Side-chain edits in an antibody against a nucleotidyltransferase domain protein

The target was a polymerase beta nucleotidyltransferase domain-containing protein from Betaproteobacteria. Its site spanned helices, strands and loops, and combined an aromatic patch, a threonine-rich stretch and several charged side chains.

Target sequence: MINLDLLNELRRQIEILPIKTAYIFGSYATGTQTSDRDIDLLVITDDLSKIGAKAAFKPLGRKLNIKIDVLAISSAEFAAIDQTKEGFWSAVLKNAIPIKTE

The binder was an antibody Fv with these starting chains: VH: QVQLVQSGAEVKKPGASVKVSCKGSGYDFESYLVHWVRQAPGQRLEWIGEILPAFDYTKYNQKFKGRVTLTVDISASTAYMELSSLRSEDTAVYYCARMVYFPDGGGAFDIWGQGTLVTVSS VL: DVVMTQSPLSLPVTPGEPASISCRSSQSLLNGQGNNYLNWYLQKPGQSPQLLIYGASNRASGVPDRFSGSGSGTDFTLKISRVEAEDVGVYYCMQSGFKPYTFGQGTKVEIK

Modelled complex:
């Protein structure tokens, strides 16, 4: 079950950042969330560093009392992903919940 | 052939650290998570964590509470697991494993390293 | 953490006879697409674990058809229709749905 308040908070944060595309993936996207409430967020950005993208969601994680784990990749990295392999990316992209798409 | 080859056995004293290597070959190393699992004598297998090569993605079993660090050297197709502040109960065989995601069954460890015995004794 | 419970923990068998191993999870492993996050591994003496079954019922590549998996949700079974000498070792169920991933205690299958 998708938490609309969580989605709205994530969208609000994403809209103020230079992020082109964002998805929720992992256990939340597959409906197997742990009791510790870890949220995996895939962020496509060309204007934030990977460290900067992770840091940008720390305040929101504290506000919502959840752990937001950010995987940040560039547009070029995203375009180069081979979804036909039975690896990490095929699983992520099959079940990802879009938050922002451009 | 697809394989994972680990570094040799280690003997350590309590309080030390150990770093185990896991070299992948025969497949696209960067496309798959590498997981670490250990098996203490007479105990069940225990998941330690996972890392995605080439990207800043790691997850850890909270049981290890910051004592474990997973890293990757992409140019060497090698994953590393470092465990610090070793205790006698950390004596175990440590495995790396590749996770494959199946459309009709989720993730599974299809390839395992040969294991690395780490012995912690005073 | 999801607790995985296997029974029996020790299973002496006669070659040619069937064997059955039970695995129960403390939470449902069934996802929204009708697939179960449940795997079976065999660890032969002195070897690393090897994948037998994924998704509760699918045989991994190269696994003989005498191995079959069944069950859904919280209750799962591994069956060996006719045990062979090379089937000895410890069998583990594992859930891959909830982190940390967890294994059962293991079932030691041995020739009597």

All structures and outcomes here were computed, not measured, and real binding may differ. Numbering is sequential along each chain. Antibody residues are marked heavy or light, and all others belong to the target. Each round edited the best design so far, called the incumbent.

Round 1 tested heavy p.Tyr57Leu in CDR-H2, where the tyrosine lay against Phe25, Leu71 and Phe88. For predicted binding, the edit was severely detrimental. The variant could not be placed reliably on the target, suggesting that leucine was a poor substitute for a broad ring on this hydrophobic surface.

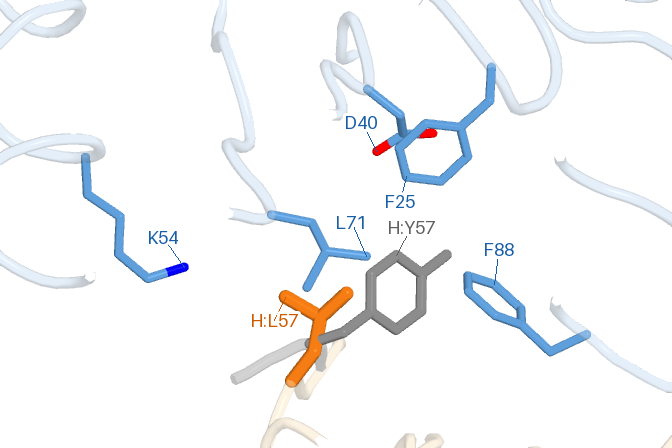
Heavy p.Tyr57Leu is shown with the old side chain gray, the new one orange, and target Phe25, Asp40, Lys54, Leu71 and Phe88 blue. Dashes in these pictures mark polar contacts in a single prediction; the discussion ignores those that don't recur across predictions.

Round 2 made light p.Lys99Leu in CDR-L3, at a lysine that only grazed Thr34. The predicted outcome was a steep decline in binding. No dependable complex emerged, and so faint a contact did not explain the loss.

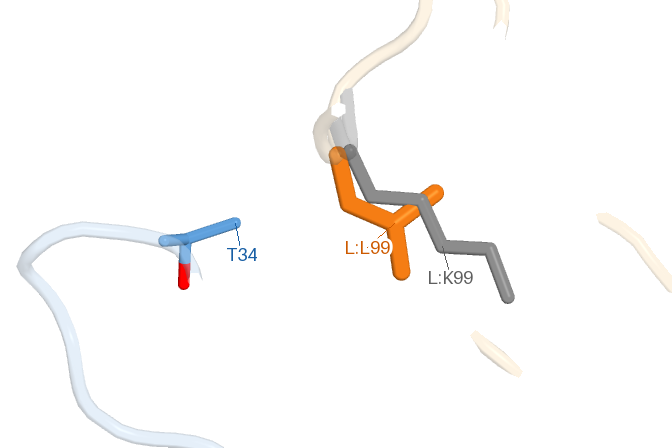
Light p.Lys99Leu is laid onto the earlier design's pose beside target Thr34.

Round 3 introduced light p.Gly32Asn in CDR-L1, where the glycine had no lasting contact. Modelling suggested that the edit enhanced recognition, and the variant became the incumbent. The asparagine rested on Thr30 and hydrogen-bonded to the backbone of Ala29 and Thr30, while its own backbone also bonded to that of Thr30. An amide suits exposed peptide groups, and these gains probably outweighed a lost contact between heavy Phe55 and Leu71.

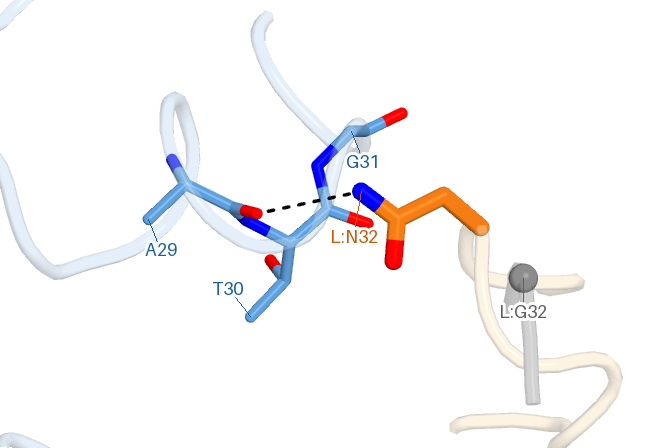
Light p.Gly32Asn is shown with target Ala29, Thr30 and Gly31.

Round 4 tried heavy p.Leu52Val in CDR-H2, where the leucine nestled against Phe88 and Trp89. The prediction placed it far below the incumbent. No trustworthy arrangement of the complex was found. Valine is shorter and branches next to the backbone, so it may have fitted the two rings poorly.

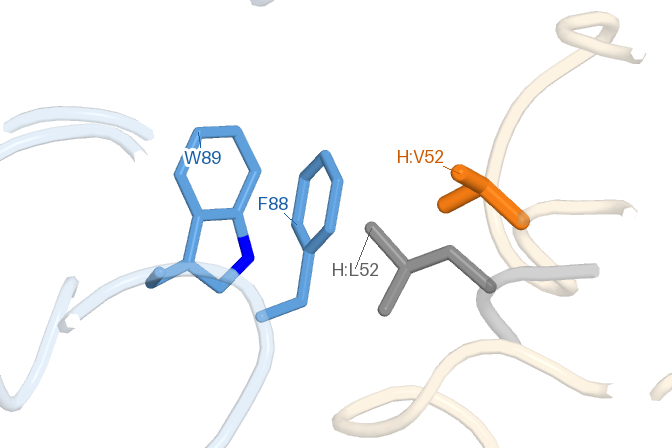
Heavy p.Leu52Val is shown with target Phe88 and Trp89.

Round 5 examined light p.Gln27Tyr in CDR-L1, at a glutamine that brushed Thr34. Predicted affinity roughly matched that of the incumbent, which was retained. The tyrosine found no consistent partner, and heavy Phe55 lost a contact with Glu77. The edited position seemed too peripheral for a ring to matter.

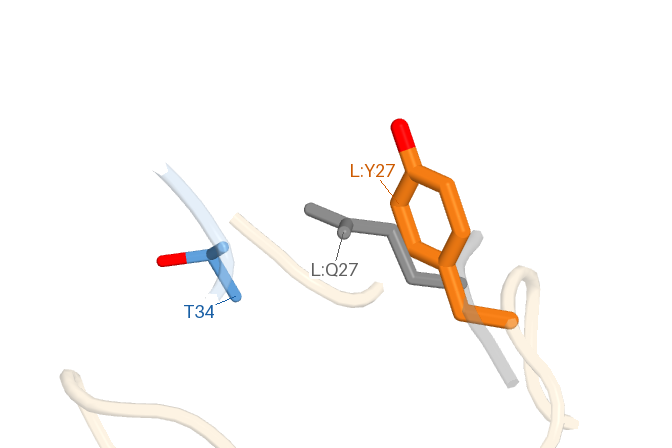
Light p.Gln27Tyr is shown beside target Thr34.

Round 6 made light p.Leu30Ile in the same loop, where the leucine had no regular contact with the target. For modelled binding, the edit was about neutral, and it was not kept. Isoleucine likewise stayed clear, so moving a methyl branch probably changed little at the interface.

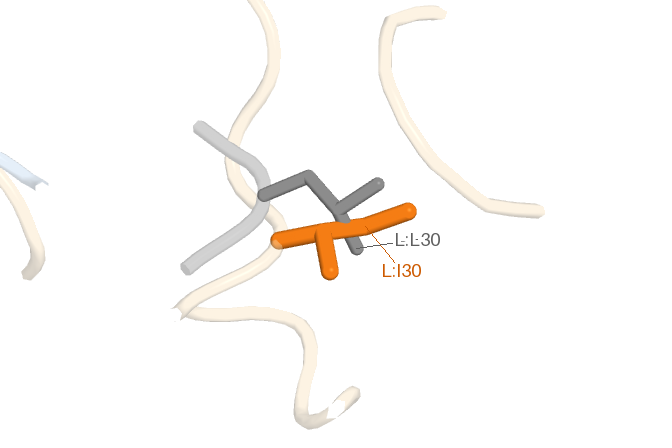
Light p.Leu30Ile is shown with no target residue near enough to draw.

Round 7 tested light p.Tyr37Leu, also in CDR-L1, where the ring leaned on Thr30 and Thr32. As far as predicted binding went, the edit was beneficial, and it was carried forward. Leucine only skimmed Thr32, but heavy Val100 and heavy Pro103 gained contacts with Glu86. The smaller side chain may have let CDR-H3 settle closer, since the local contacts alone did not account for the gain.

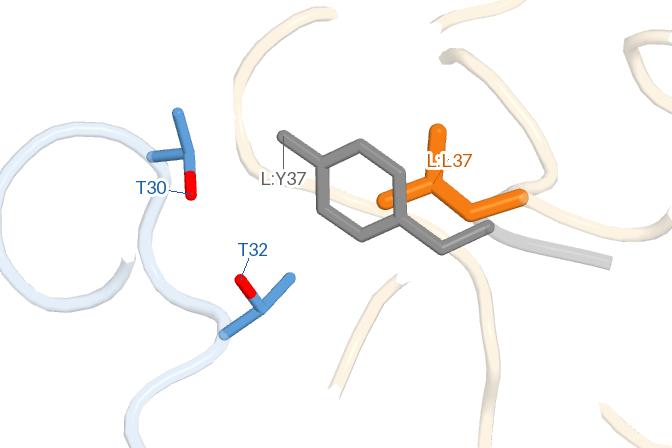
Light p.Tyr37Leu is shown with target Thr30 and Thr32.

Round 8 introduced heavy p.Lys59His in CDR-H2, where the lysine formed salt bridges with Asp40 and Asp69. The computed outcome was a sharp fall in binding, and the variant's position on the target was uncertain. Histidine is shorter and mostly uncharged at neutral pH, so it probably could not satisfy the paired carboxylates.

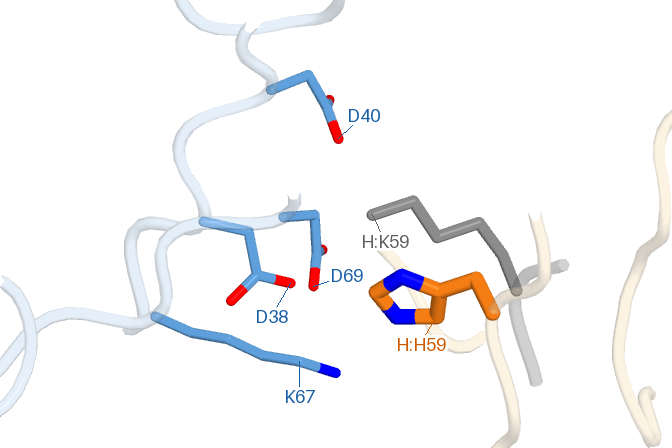
Heavy p.Lys59His is shown with target Asp38, Asp40, Lys67 and Asp69.

Round 9 tried heavy p.Asp28Asn in CDR-H1, where the aspartate lay against Lys85 in a salt bridge. The model indicated improved recognition, and this variant became the incumbent. The asparagine hydrogen-bonded to Asp82 instead, and heavy Ser31 gained a bond to the same residue. Heavy Phe102 met Glu86 as heavy Tyr32 and heavy Val100 left it, and heavy Phe55 lost contact with Glu77. Removing a negative charge plausibly let the loop approach Asp82, which appeared to be worth more than the salt bridge.

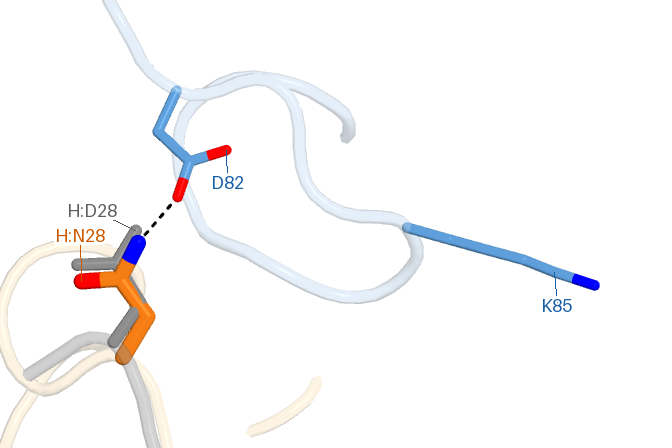
Heavy p.Asp28Asn is shown with target Asp82 and Lys85.

Round 10 examined heavy p.Asn28Thr, replacing the amide that now bonded to Asp82. The prediction put it about level with the incumbent, so asparagine stayed. Threonine scarcely reached Asp82, suggesting that the previous gain owed more to losing the charge than to that particular hydrogen bond.

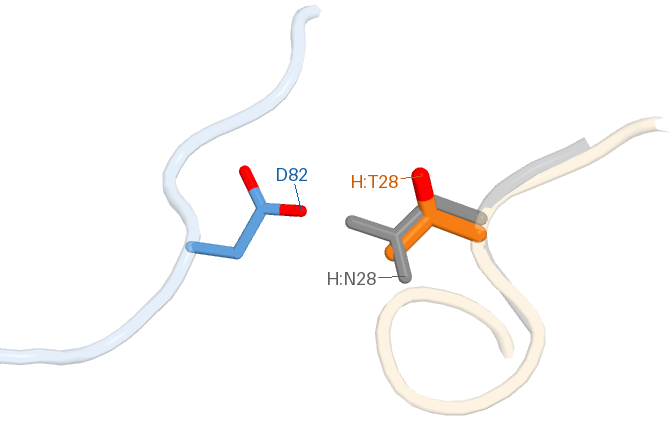
Heavy p.Asn28Thr is shown beside target Asp82.

Round 11 made heavy p.Leu52Ala, at the leucine seated on Phe88 and Trp89. Expected affinity decreased relative to the incumbent. Alanine kept no stable contact, although heavy Ser31 gained packing and a hydrogen bond with Thr84. Lost hydrophobic contact was the likely cost. The penalty was milder than valine's on an earlier incumbent, so length alone probably did not govern this position.

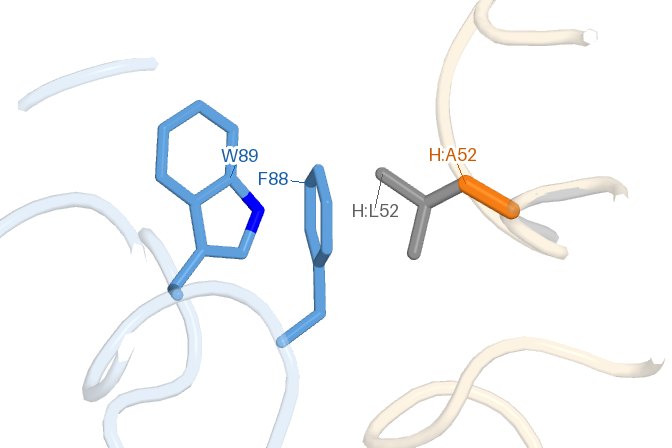
Heavy p.Leu52Ala is shown with target Phe88 and Trp89.

Round 12 tested heavy p.Leu52Phe, placing a ring where leucine met the same two aromatics. For predicted binding, the edit was strongly detrimental. Phenylalanine still touched both, and heavy Phe55 and heavy Pro103 gained contacts, but heavy Asp56 lost its salt bridge with Lys54. The extra bulk may have displaced CDR-H2, at a cost the added contacts did not repay.

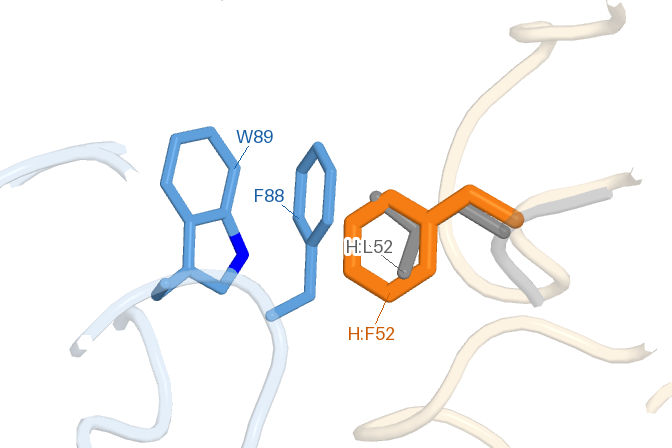
Heavy p.Leu52Phe is shown with target Phe88 and Trp89.

Round 13 introduced light p.Phe98Val in CDR-L3, where the ring covered Thr32 and Thr34. As far as computed binding went, the edit was roughly neutral, and the incumbent stood. Valine retained only Thr32, while heavy Ser31 bonded to Thr84 and heavy Asp56 touched Lys50. Either the ring was dispensable or these distant gains offset its loss.

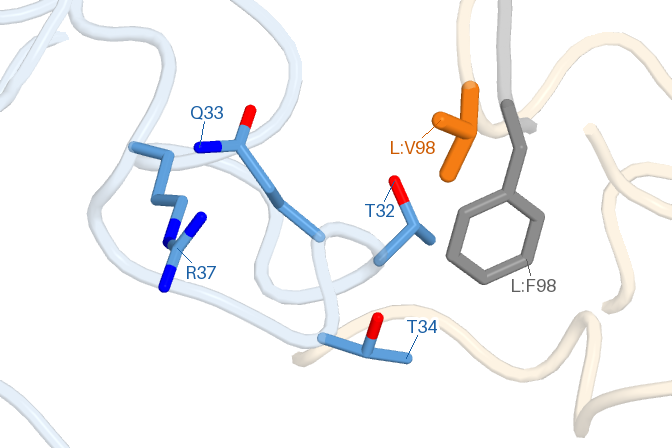
Light p.Phe98Val is shown with target Thr32, Gln33, Thr34 and Arg37.

Round 14 tried heavy p.Ser31Gln in CDR-H1, where the serine hydrogen-bonded to Asp82 and shared a backbone hydrogen bond with Phe88. The modelled outcome was a decline in binding. Glutamine preserved the backbone bond and lay against Asp82 and Thr84, while heavy Tyr32 gained contacts with Thr84 and Lys85. The hydrogen bond to Asp82 was gone, however, suggesting that a short hydroxyl suited the spacing better.

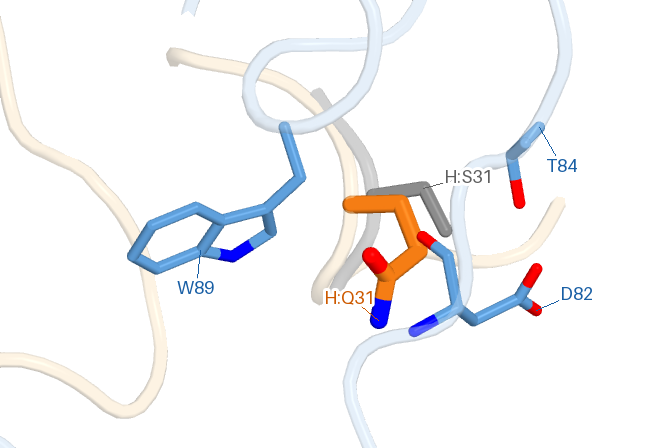
Heavy p.Ser31Gln is shown with target Asp82, Thr84 and Trp89.

Round 15 examined heavy p.Leu52Ile, exchanging the leucine on Phe88 and Trp89 for its isomer. Modelling suggested that the edit greatly hindered recognition. Isoleucine kept Phe88 but lost Trp89, and the salt bridge from heavy Asp56 to Lys54 again disappeared, despite new contacts elsewhere in CDR-H2. Together with valine, this implied that branching next to the backbone was poorly tolerated here.

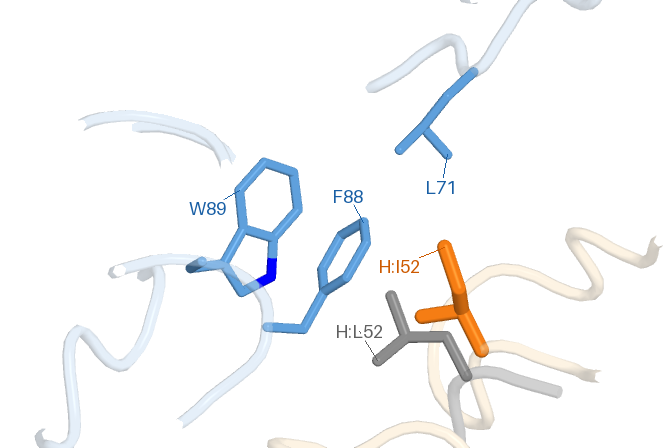
Heavy p.Leu52Ile is shown with target Leu71, Phe88 and Trp89.

Round 16 made heavy p.Ser31Arg, at the serine bonded to Asp82 and the Phe88 backbone. Predicted affinity fell below the incumbent's. Arginine kept the backbone bond, formed a salt bridge with Asp82 and hydrogen-bonded to Thr84, but heavy Asn28 lost its bond to Asp82. As with glutamine, a long side chain probably disturbed a compact polar arrangement, even with a complementary charge.

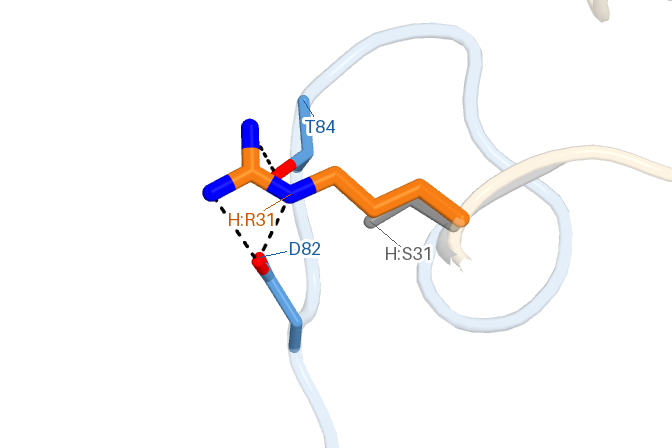
Heavy p.Ser31Arg is shown with target Asp82 and Thr84.

Round 17 tested heavy p.Tyr101Phe in CDR-H3, where the tyrosine rested on Phe88 and Ala91 and shared a backbone hydrogen bond with Glu86. For expected binding, the edit was about neutral, and it was not adopted. Phenylalanine preserved all these contacts, and light Phe98 gained one with Gln33. The hydroxyl therefore appeared to contribute little.

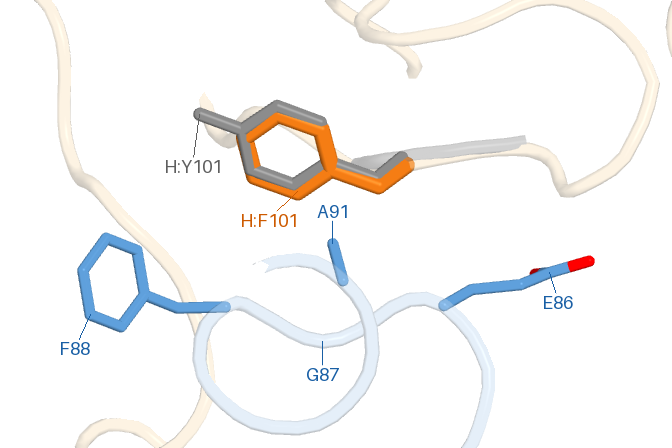
Heavy p.Tyr101Phe is shown with target Glu86, Gly87, Phe88 and Ala91.

The best design overall was the incumbent from round 9, carrying light p.Gly32Asn + light p.Tyr37Leu + heavy p.Asp28Asn. It ranked far above the start in predicted binding, and its interface was modelled with confidence.

Final chains: VH: QVQLVQSGAEVKKPGASVKVSCKGSGYNFESYLVHWVRQAPGQRLEWIGEILPAFDYTKYNQKFKGRVTLTVDISASTAYMELSSLRSEDTAVYYCARMVYFPDGGGAFDIWGQGTLVTVSS VL: DVVMTQSPLSLPVTPGEPASISCRSSQSLLNNQGNNLLNWYLQKPGQSPQLLIYGASNRASGVPDRFSGSGSGTDFTLKISRVEAEDVGVYYCMQSGFKPYTFGQGTKVEIK

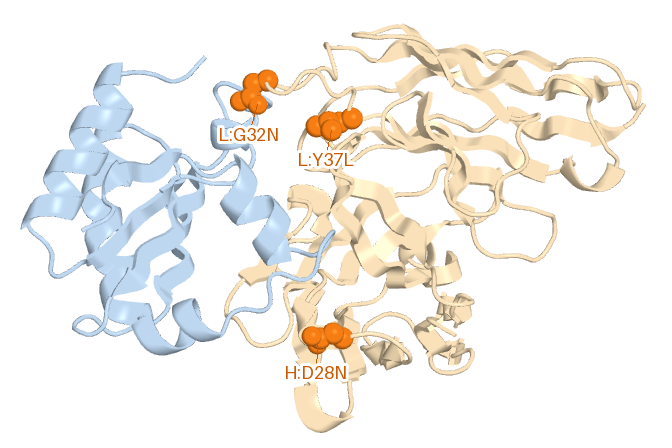
The whole final complex is shown with the target pale blue, the binder pale orange, and the side chains that differ from the start as orange spheres.

The predictions favored a binder built around Phe88 and its hydrophobic neighbors. That meant leucine at heavy 52, tyrosine over leucine at heavy 57, and either tyrosine or phenylalanine at heavy 101. Lysine at heavy 59 paired with Asp40 and Asp69, and the salt bridge from heavy Asp56 to Lys54 may also have mattered, though it was never edited directly. Around this core, the preferred residues were a neutral asparagine or threonine at heavy 28, a small serine at heavy 31, an asparagine at light 32 to bond with the target's backbone, and leucine over tyrosine at light 37. Light 27, 30 and 98 each tolerated the one edit tried.

The predictions argued against shrinking, enlarging or rebranching heavy Leu52, placing an acid at heavy 28 or a long side chain at heavy 31, and exchanging heavy Lys59 for histidine. They also disfavored leucine in place of light Lys99, however little that lysine touched the target.